A binder for this site on a CdiI immunity protein domain-containing protein faced a mixed chemical problem. Aromatic and other nonpolar side chains lay among charged ones, across helices, strands and loops. Covering nonpolar surface is generally favorable, but covering a charge strips away its water, a cost that a polar partner must repay.

The target sequence was: MGFEGAVWRLMRQEELLGEIVIDEADFPWLNGRFVPTPTFSEVKPWFDASLALMEAEEYEQFDHAYERIADTLSLVAPSGPVAEFLLHISDDRAWFRWSDEPFGDG

The starting binder, a nanobody of 115 residues, was: QLQLVESGGGLVQAGGSMRLSCAASRNLRVEVWGWHRQAPGKQRELVAKIYVGLTYYADSVKGRFTISRDNTKNTVYLQMNSLKVEDTAVYYCAAQLYRTPADYWGQGTQVTVSS

Structure prediction before any mutation:
Amino acid sequence: MGFEGAVWRLMRQEELLGEIVIDEADFPWLNGRFVPTPTFSEVKPWFDASLALMEAEEYEQFDHAYERIADTLSLVAPSGPVAEFLLHISDDRAWFRWSDEPFGDG
Amino acid sequence: QLQLVESGGGLVQAGGSMRLSCAASRNLRVEVWGWHRQAPGKQRELVAKIYVGLTYYADSVKGRFTISRDNTKNTVYLQMNSLKVEDTAVYYCAAQLYRTPADYWGQGTQVTVSS
Repeated sequence: MGFEGAVWRLMRQEELLGEIVIDEADFPWLNGRFVPTPTFSEVKPWFDASLALMEAEEYEQFDHAYERIADTLSLVAPSGPVAEFLLHISDDRAWFRWSDEPFGDG
Repeated sequence: QLQLVESGGGLVQAGGSMRLSCAASRNLRVEVWGWHRQAPGKQRELVAKIYVGLTYYADSVKGRFTISRDNTKNTVYLQMNSLKVEDTAVYYCAAQLYRTPADYWGQGTQVTVSS
């Protein structure tokens, strides 16, 4: 049994922003194809900004920029919502790791 | 600037034990530690990973190897018990920092298990 084919959902409250169809696992990360809804365009800039900061190795600024994703959006496994997640989305790809317990302050 | 320094490798007889260590050279937050190995003529393979309190082991080492971490020392360990000749390899430490799956690698330490 693996995670392949599982569908995870990115939500804003009850509104679906997109689905992630898992096609690769590299513990603790899952990777998949991202299928957005039209509403995703409202938050896409948040993901673009946080990814750019991560790629520039501006980690403190990344943590700050990522706060609104973490505070506003939910990531839902087939088994239910996760407590915390770190999610990147670029083009039609998503990759993330999660925890069933809150992340510690870093 | 990040450097990972492995230690603890060497020669050991089959059935013996050995503990590898890997420390990051600076106070950096490592989120995921891993150990990989590469035997002569083979591709590098994952041995173990630790993330928060969760662990993952390759089937070939389950029950014999234990990965652990000490966050106060920014160090990861691999305790290897019941060693076999086929465990002979260069062992590499890997670390993932700050919200990224990109690995940083150590230089490797040789483990040789003699019969």

Numbering runs sequentially along each chain and follows no antibody scheme. All structures and changes in binding described here were computed predictions, not experimental observations.

At the start, the binder's first recognition loop, CDR1, paired Glu31 with target Arg97 and set Val32 against target Pro28. In CDR2, Lys49, Tyr51, Leu54 and Tyr56 gathered around target Phe27, while CDR3 reached target Trp29, Phe62, Asp63 and their neighbors. Each variant was made from, and compared with, the best design so far, called the incumbent.

## Variant 1: position 100

Aspartate in place of Thr100, in CDR3, was predicted to be harmful. Threonine had only grazed target Trp29 and Met54, and the variant could not be placed reliably on the target. A carboxylate may have been unwelcome beside these largely nonpolar groups. Threonine stayed.

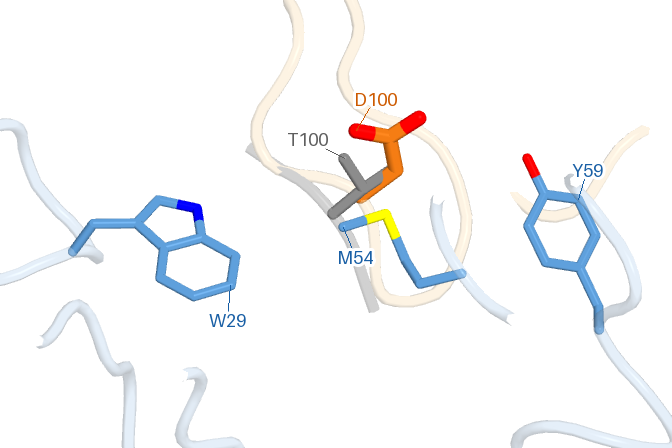
Aspartate (orange) in place of Thr100 (gray), with target Trp29, Met54 and Tyr59 in blue. Each close-up shows one of several predicted models, with close polar atoms joined by dashes; the text goes by what most predictions agree on, which may be fewer bonds.

## Variant 2: position 98

With isoleucine in place of Tyr98, also in CDR3, the modelled interface deteriorated. Tyrosine had made only glancing contact with target Tyr59, and the variant had no dependable bound structure, so the contacts did not explain the loss. The starting design remained the incumbent.

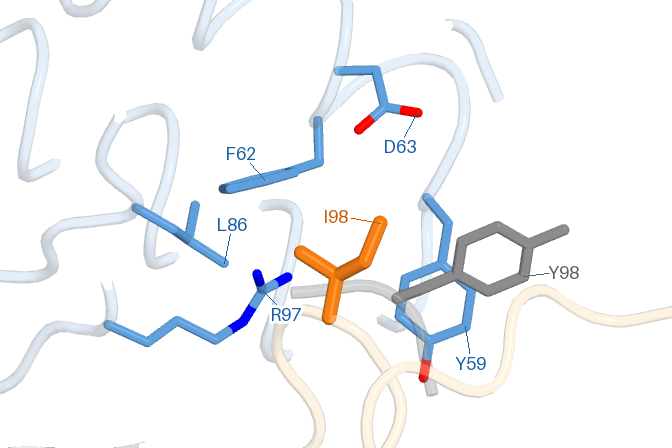
Isoleucine in place of Tyr98, overlaid on the earlier pose, with target Tyr59, Leu86 and Arg97.

## Variant 3: position 52

Arginine in place of Val52, in CDR2, was predicted to be helpful. Valine had made no lasting contact, whereas the longer arginine formed a salt bridge with target Glu84 and a hydrogen bond to target Ser99. Its added reach apparently outweighed the cost of approaching another positive charge, target Arg97. The substitution was carried forward.

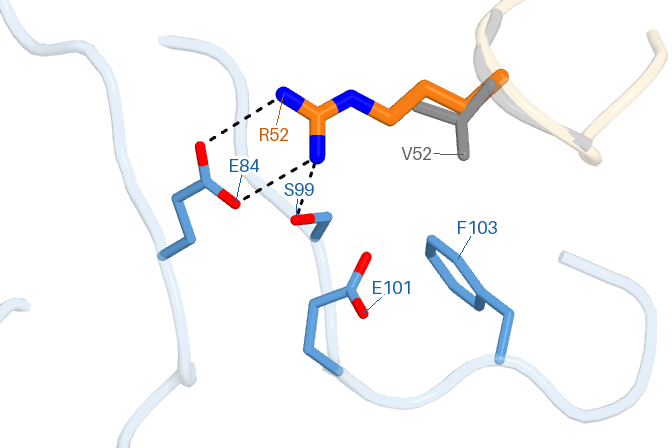
Arginine in place of Val52, with target Glu84, Ser99, Glu101 and Phe103.

## Variant 4: position 99

With tryptophan in place of Arg99, in CDR3, the modelled interface improved, giving a new incumbent. Arginine had lain against target Tyr59, Phe62 and Leu86 and formed a salt bridge with target Asp63. Tryptophan kept the aromatic neighbors and a backbone hydrogen bond to target His88, and offered Asp63 a hydrogen bond instead.

Elsewhere, binder Arg29 took over the salt bridge, Arg52 met target Phe103, and Tyr98 gave up a hydrogen bond to target Asp63 while gaining contact with target Leu86. The benefit may have come from this reorganization, or from removing a positive charge that had initially sat near target Arg97, more than from the large ring itself.

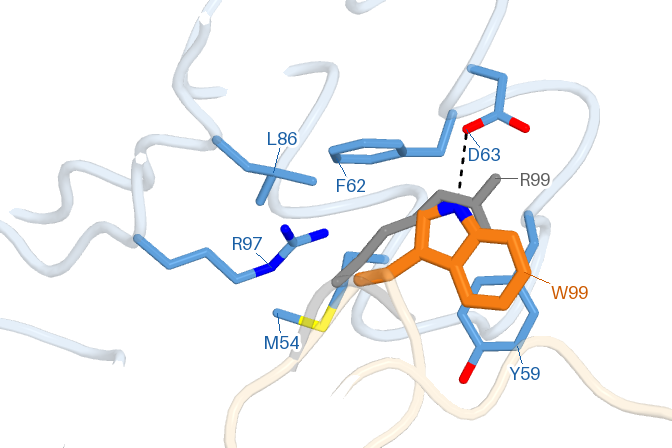
Tryptophan in place of Arg99, with target Tyr59, Phe62, Asp63, Leu86 and Arg97.

## Variant 5: positions 32 and 51

Lysines in place of Val32 in CDR1 and Tyr51 in CDR2 had a strongly negative predicted effect and were discarded. Both original residues had touched target Pro28. The tyrosine had also rested against target Phe27 and Arg97, hydrogen bonding to that arginine and to the backbone of target Trp98. No reliable complex emerged. Flexible cations probably suited this surface poorly, though their individual effects could not be separated.

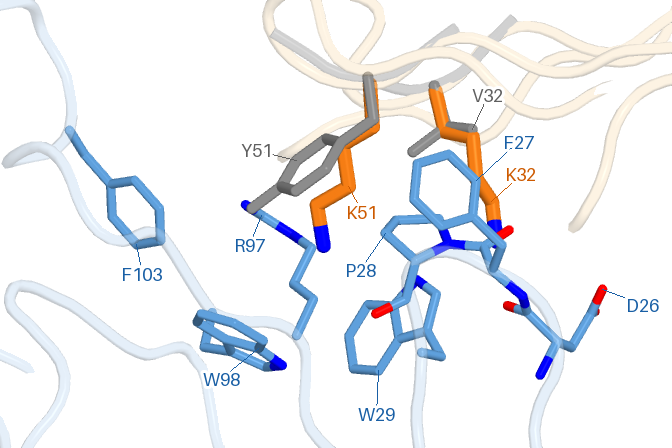
Lysines in place of Val32 and Tyr51, overlaid on the earlier pose, with target Phe27, Pro28, Arg97 and Trp98.

## Variant 6: positions 29 and 101

Histidine in place of Arg29 in CDR1, with isoleucine in place of Pro101 in CDR3, made the nanobody much less likely to bind, by the model. Histidine found nothing to replace the salt bridge to target Asp63. Proline had met target Trp29 and Trp95, but isoleucine reached only the former. Binder Trp99 also lost its hydrogen bonds, suggesting a wider disturbance of CDR3. Neither substitution was kept.

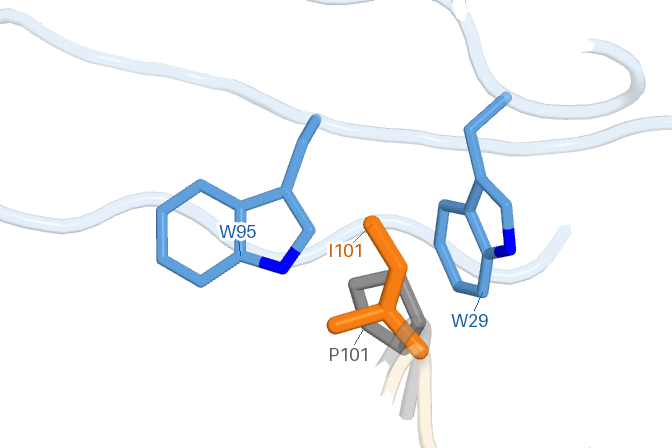
Isoleucine in place of Pro101, with target Trp29 and Trp95.

## Variant 7: positions 51 and 99

Threonine in place of Tyr51, with serine in place of Trp99, was predicted to be very harmful. The outgoing rings had covered separate target patches, around Phe27 and Arg97 and around Tyr59 and Phe62. With small hydroxyl side chains at both positions, the binder found no convincing orientation. The loss could not be assigned to either substitution alone, and the incumbent stood.

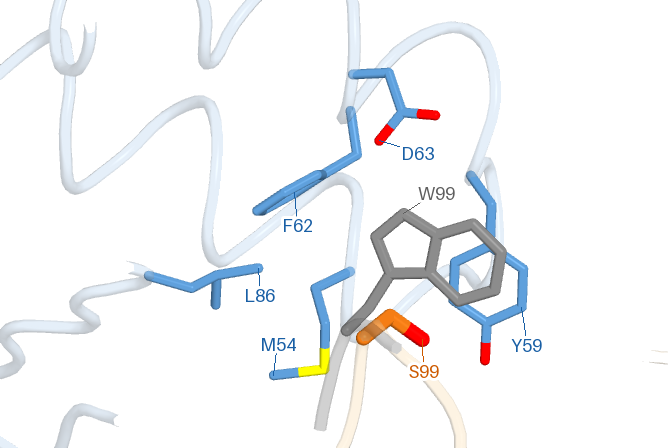
Serine in place of Trp99, overlaid on the earlier pose, with target Tyr59, Phe62 and Asp63.

## Variant 8: positions 54 and 99

With methionine in place of Leu54 in CDR2 and tyrosine in place of Trp99, the modelled interface deteriorated sharply. Yet methionine still touched target Phe27, and tyrosine preserved the contacts with target Tyr59, Phe62, Asp63 and His88. Binder Arg29 lost its salt bridge to Asp63, but the contacts otherwise offered little explanation for so large a decline. The pair was set aside.

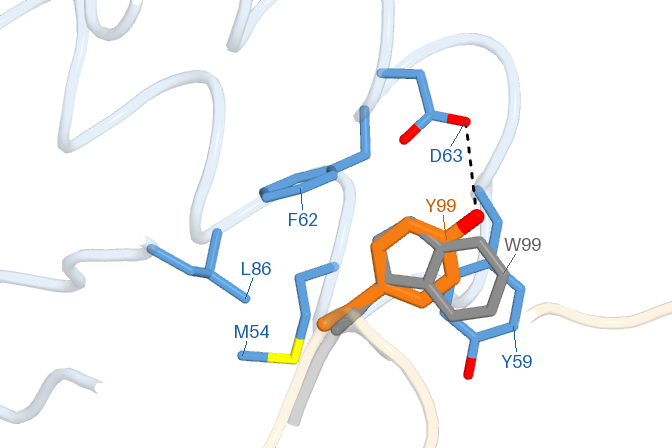
Tyrosine in place of Trp99, with target Tyr59, Phe62 and Asp63.

## Variant 9: position 98

For glutamate in place of Tyr98, the predicted effect was negative. In the incumbent, the ring now lay against target Leu86, Arg97 and Phe103. Glutamate kept the backbone hydrogen bond to Arg97 but surrendered that packing and brought its charge near target Asp63, which lost its pairing with binder Arg29. Repulsion and lost packing plausibly both contributed, and tyrosine was retained.

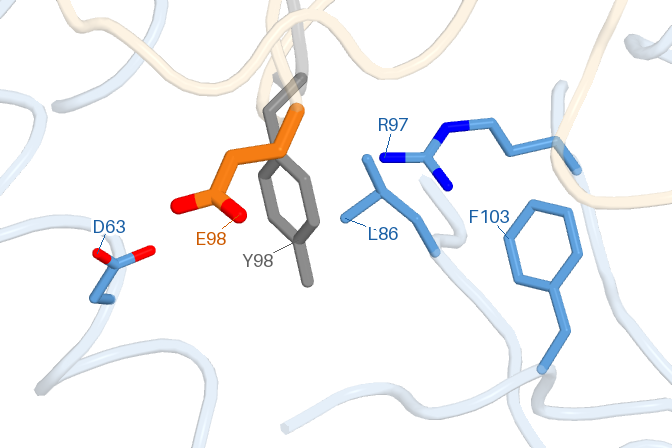
Glutamate in place of Tyr98, with target Asp63, Leu86, Arg97 and Phe103.

## Variant 10: position 100

Methionine in place of Thr100 left the nanobody less likely to bind, by the model. Threonine by now rested on target Met54, and the longer side chain found only the same partner. Binder Tyr51 gained packing against target Trp98, so the contacts gave no clear reason for the decline. The incumbent was unchanged.

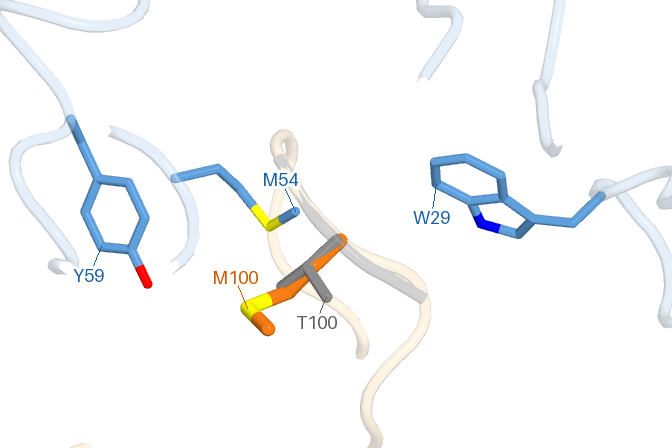
Methionine in place of Thr100, with target Trp29, Met54 and Tyr59.

## Variant 11: position 100

Isoleucine in place of Thr100 was predicted to be very harmful and was not kept. Contact with target Met54 persisted, but neighboring binder Pro101 parted from target Trp95. Isoleucine branches like threonine but carries an ethyl group instead of the hydroxyl, and that extra bulk may have displaced the loop.

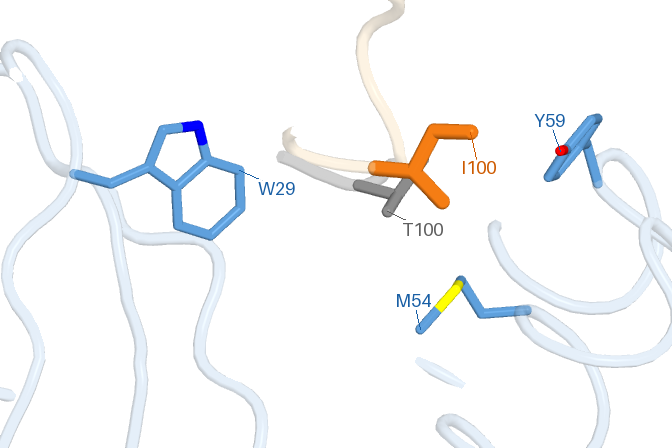
Isoleucine in place of Thr100, with target Trp29, Met54 and Tyr59.

## Variant 12: position 51

Glutamate in place of Tyr51 had a strongly negative predicted effect. Although an acid could in principle pair with target Arg97, it kept none of tyrosine's contacts and made no stable ones of its own. The binder shifted, separating Val32 from target Pro28 and breaking the salt bridge from Lys49 to target Asp26. New contacts with target Glu57 and Tyr59 did not compensate. Tyr51, which was retained, thus appeared to anchor the binder's orientation.

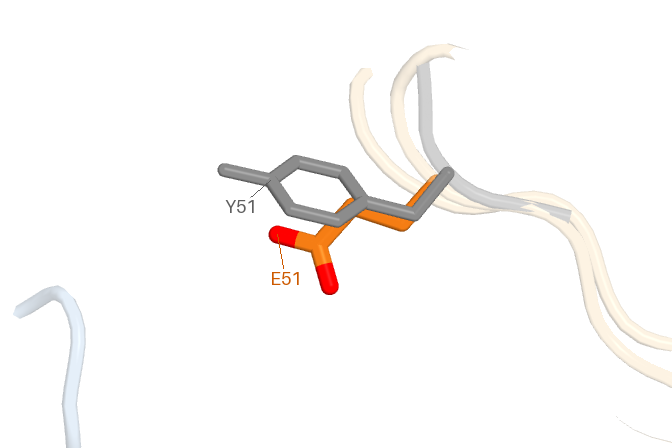
Glutamate in place of Tyr51, with the old binder overlaid on the new pose and no target residue near enough to draw.

## Variant 13: positions 56 and 102

Leucine in place of Tyr56 in CDR2, with lysine in place of Ala102 in CDR3, made the nanobody more likely to bind, by the model. Leucine maintained the packing against target Phe27. Alanine had lacked a steady partner, and lysine only brushed target Glu57. A better nonpolar fit or a weak charge attraction might have helped, but neither was isolated. Both substitutions entered the incumbent.

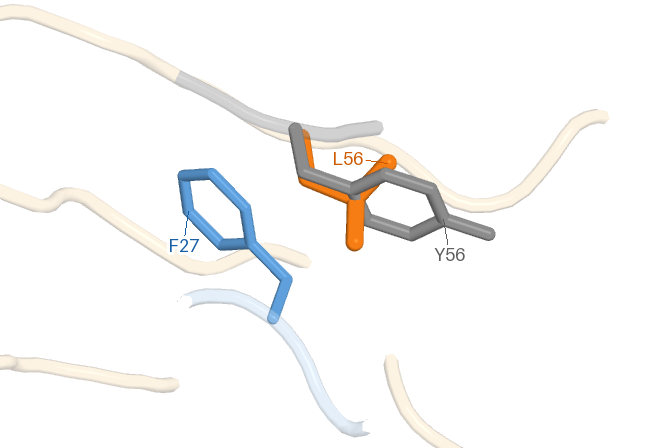
Leucine in place of Tyr56, with target Phe27.

## Variant 14: position 99

Glycine in place of Trp99 was predicted to be harmless, though without enough gain to displace the incumbent. The side-chain contacts with target Tyr59, Phe62 and Asp63 vanished, while the backbone hydrogen bond to target His88 survived. Binder Tyr98 traded target Arg97 for Phe62, and binder Arg52 regained a lapsed salt bridge to target Glu84. The indole ring therefore seemed dispensable when other residues could adjust.

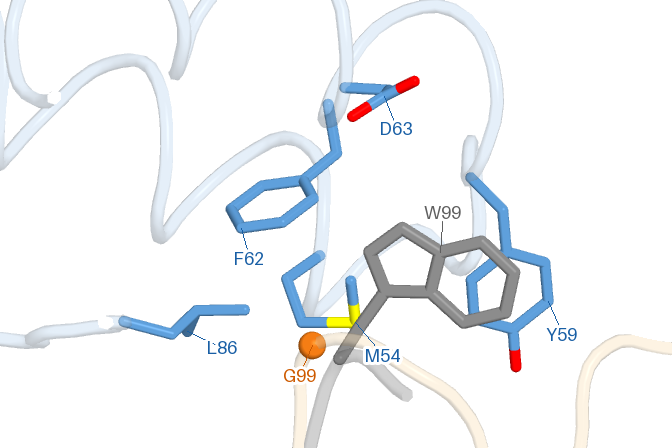
Glycine in place of Trp99, with target Tyr59, Phe62 and Asp63.

## Variant 15: positions 49 and 51

With phenylalanines in place of Lys49 and Tyr51, the modelled interface deteriorated greatly. Both rings touched target Phe27, but lysine's salt bridge to target Asp26 and hydrogen bond to the Phe27 backbone were gone, as were tyrosine's hydrogen bonds to target Arg97 and Trp98. Contacts also rearranged across the other loops. Packing apparently could not replace this polar network, and the pair was dropped.

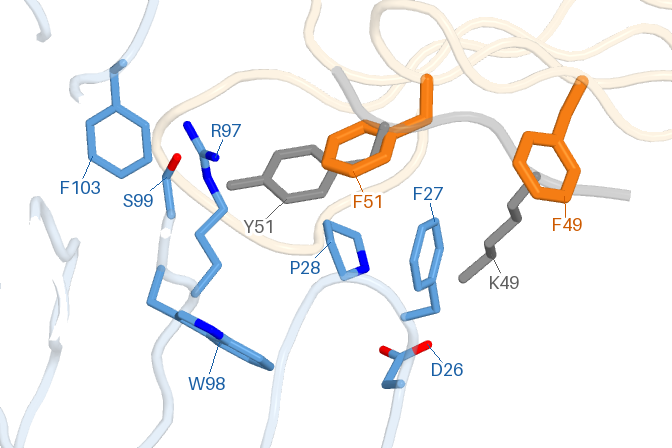
Phenylalanines in place of Lys49 and Tyr51, with target Asp26, Phe27, Pro28, Arg97 and Trp98.

## Variant 16: positions 52 and 101

Leucine in place of Arg52, with phenylalanine in place of Pro101, was predicted to be very harmful. Leucine met target Ser99 instead of Phe103, and phenylalanine added target Met54 and His88 to proline's partners. However, binder Tyr98 lost its packing against target Leu86 and Arg97, and binder Arg29 lost its salt bridge. The local gains may have come at the expense of the surrounding fit. The incumbent held.

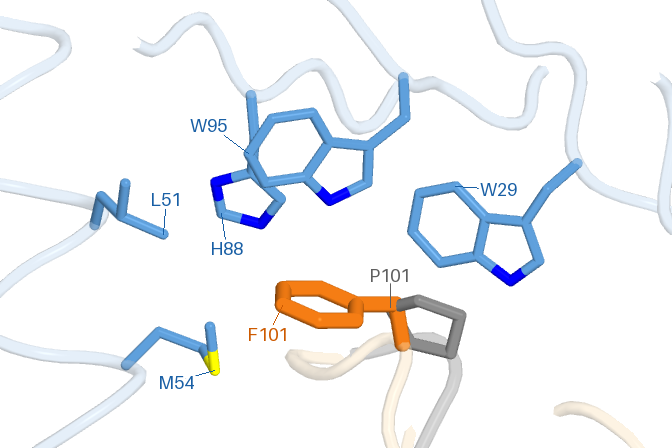
Phenylalanine in place of Pro101, with target Trp29, Met54, His88 and Trp95.

## Variant 17: positions 31 and 100

For aspartate in place of Glu31 and asparagine in place of Thr100, the predicted effect was negative. The shorter acid kept the salt bridge to target Arg97 but no longer lay against it. Asparagine still touched target Met54 and added a hydrogen bond to target Tyr59. Either the lost packing or the removal of threonine could have been responsible, and neither substitution was adopted.

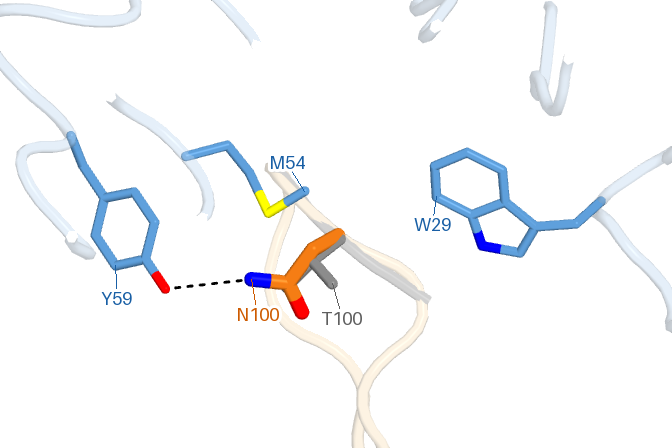
Asparagine in place of Thr100, with target Trp29, Met54 and Tyr59.

## What the predictions favored

The best design was variant 13, with arginine in place of Val52, leucine in place of Tyr56, tryptophan in place of Arg99 and lysine in place of Ala102. By the model, it was far more likely to bind than the start, and its interface was predicted with confidence.

Its sequence was: QLQLVESGGGLVQAGGSMRLSCAASRNLRVEVWGWHRQAPGKQRELVAKIYRGLTLYADSVKGRFTISRDNTKNTVYLQMNSLKVEDTAVYYCAAQLYWTPKDYWGQGTQVTVSS

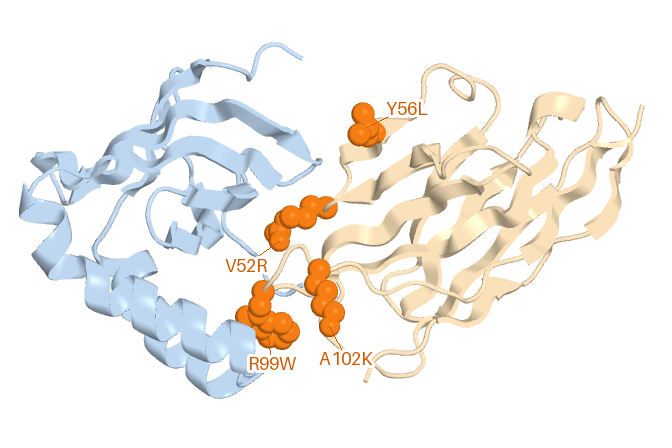
The whole final complex, with the target pale blue, the binder pale orange and the side chains that differ from the start as orange spheres.

The predictions favored a binder that surrounded target Phe27 and Pro28 with nonpolar surface while satisfying the adjacent charges. Binder Tyr51 was the clearest anchor, supplying both a ring and a hydrogen-bonding hydroxyl. Aliphatic side chains at binder positions 32, 54 and 56 completed the packing, and arginine was preferred to valine at 52. Binder Lys49, Glu31 and Arg29 paired with target Asp26, Arg97 and Asp63, respectively, although none was varied alone.

In CDR3, the model favored tyrosine at 98 and threonine at 100, with proline at 101 seated against target Trp29 and Trp95. At binder position 99, tryptophan surpassed arginine, but glycine served about as well as tryptophan, with the backbone still bonded to target His88. The predictions argued against replacing Tyr51, placing acids at 98 or 100, enlarging residue 100, or exchanging the polar network of CDR2 for purely nonpolar rings.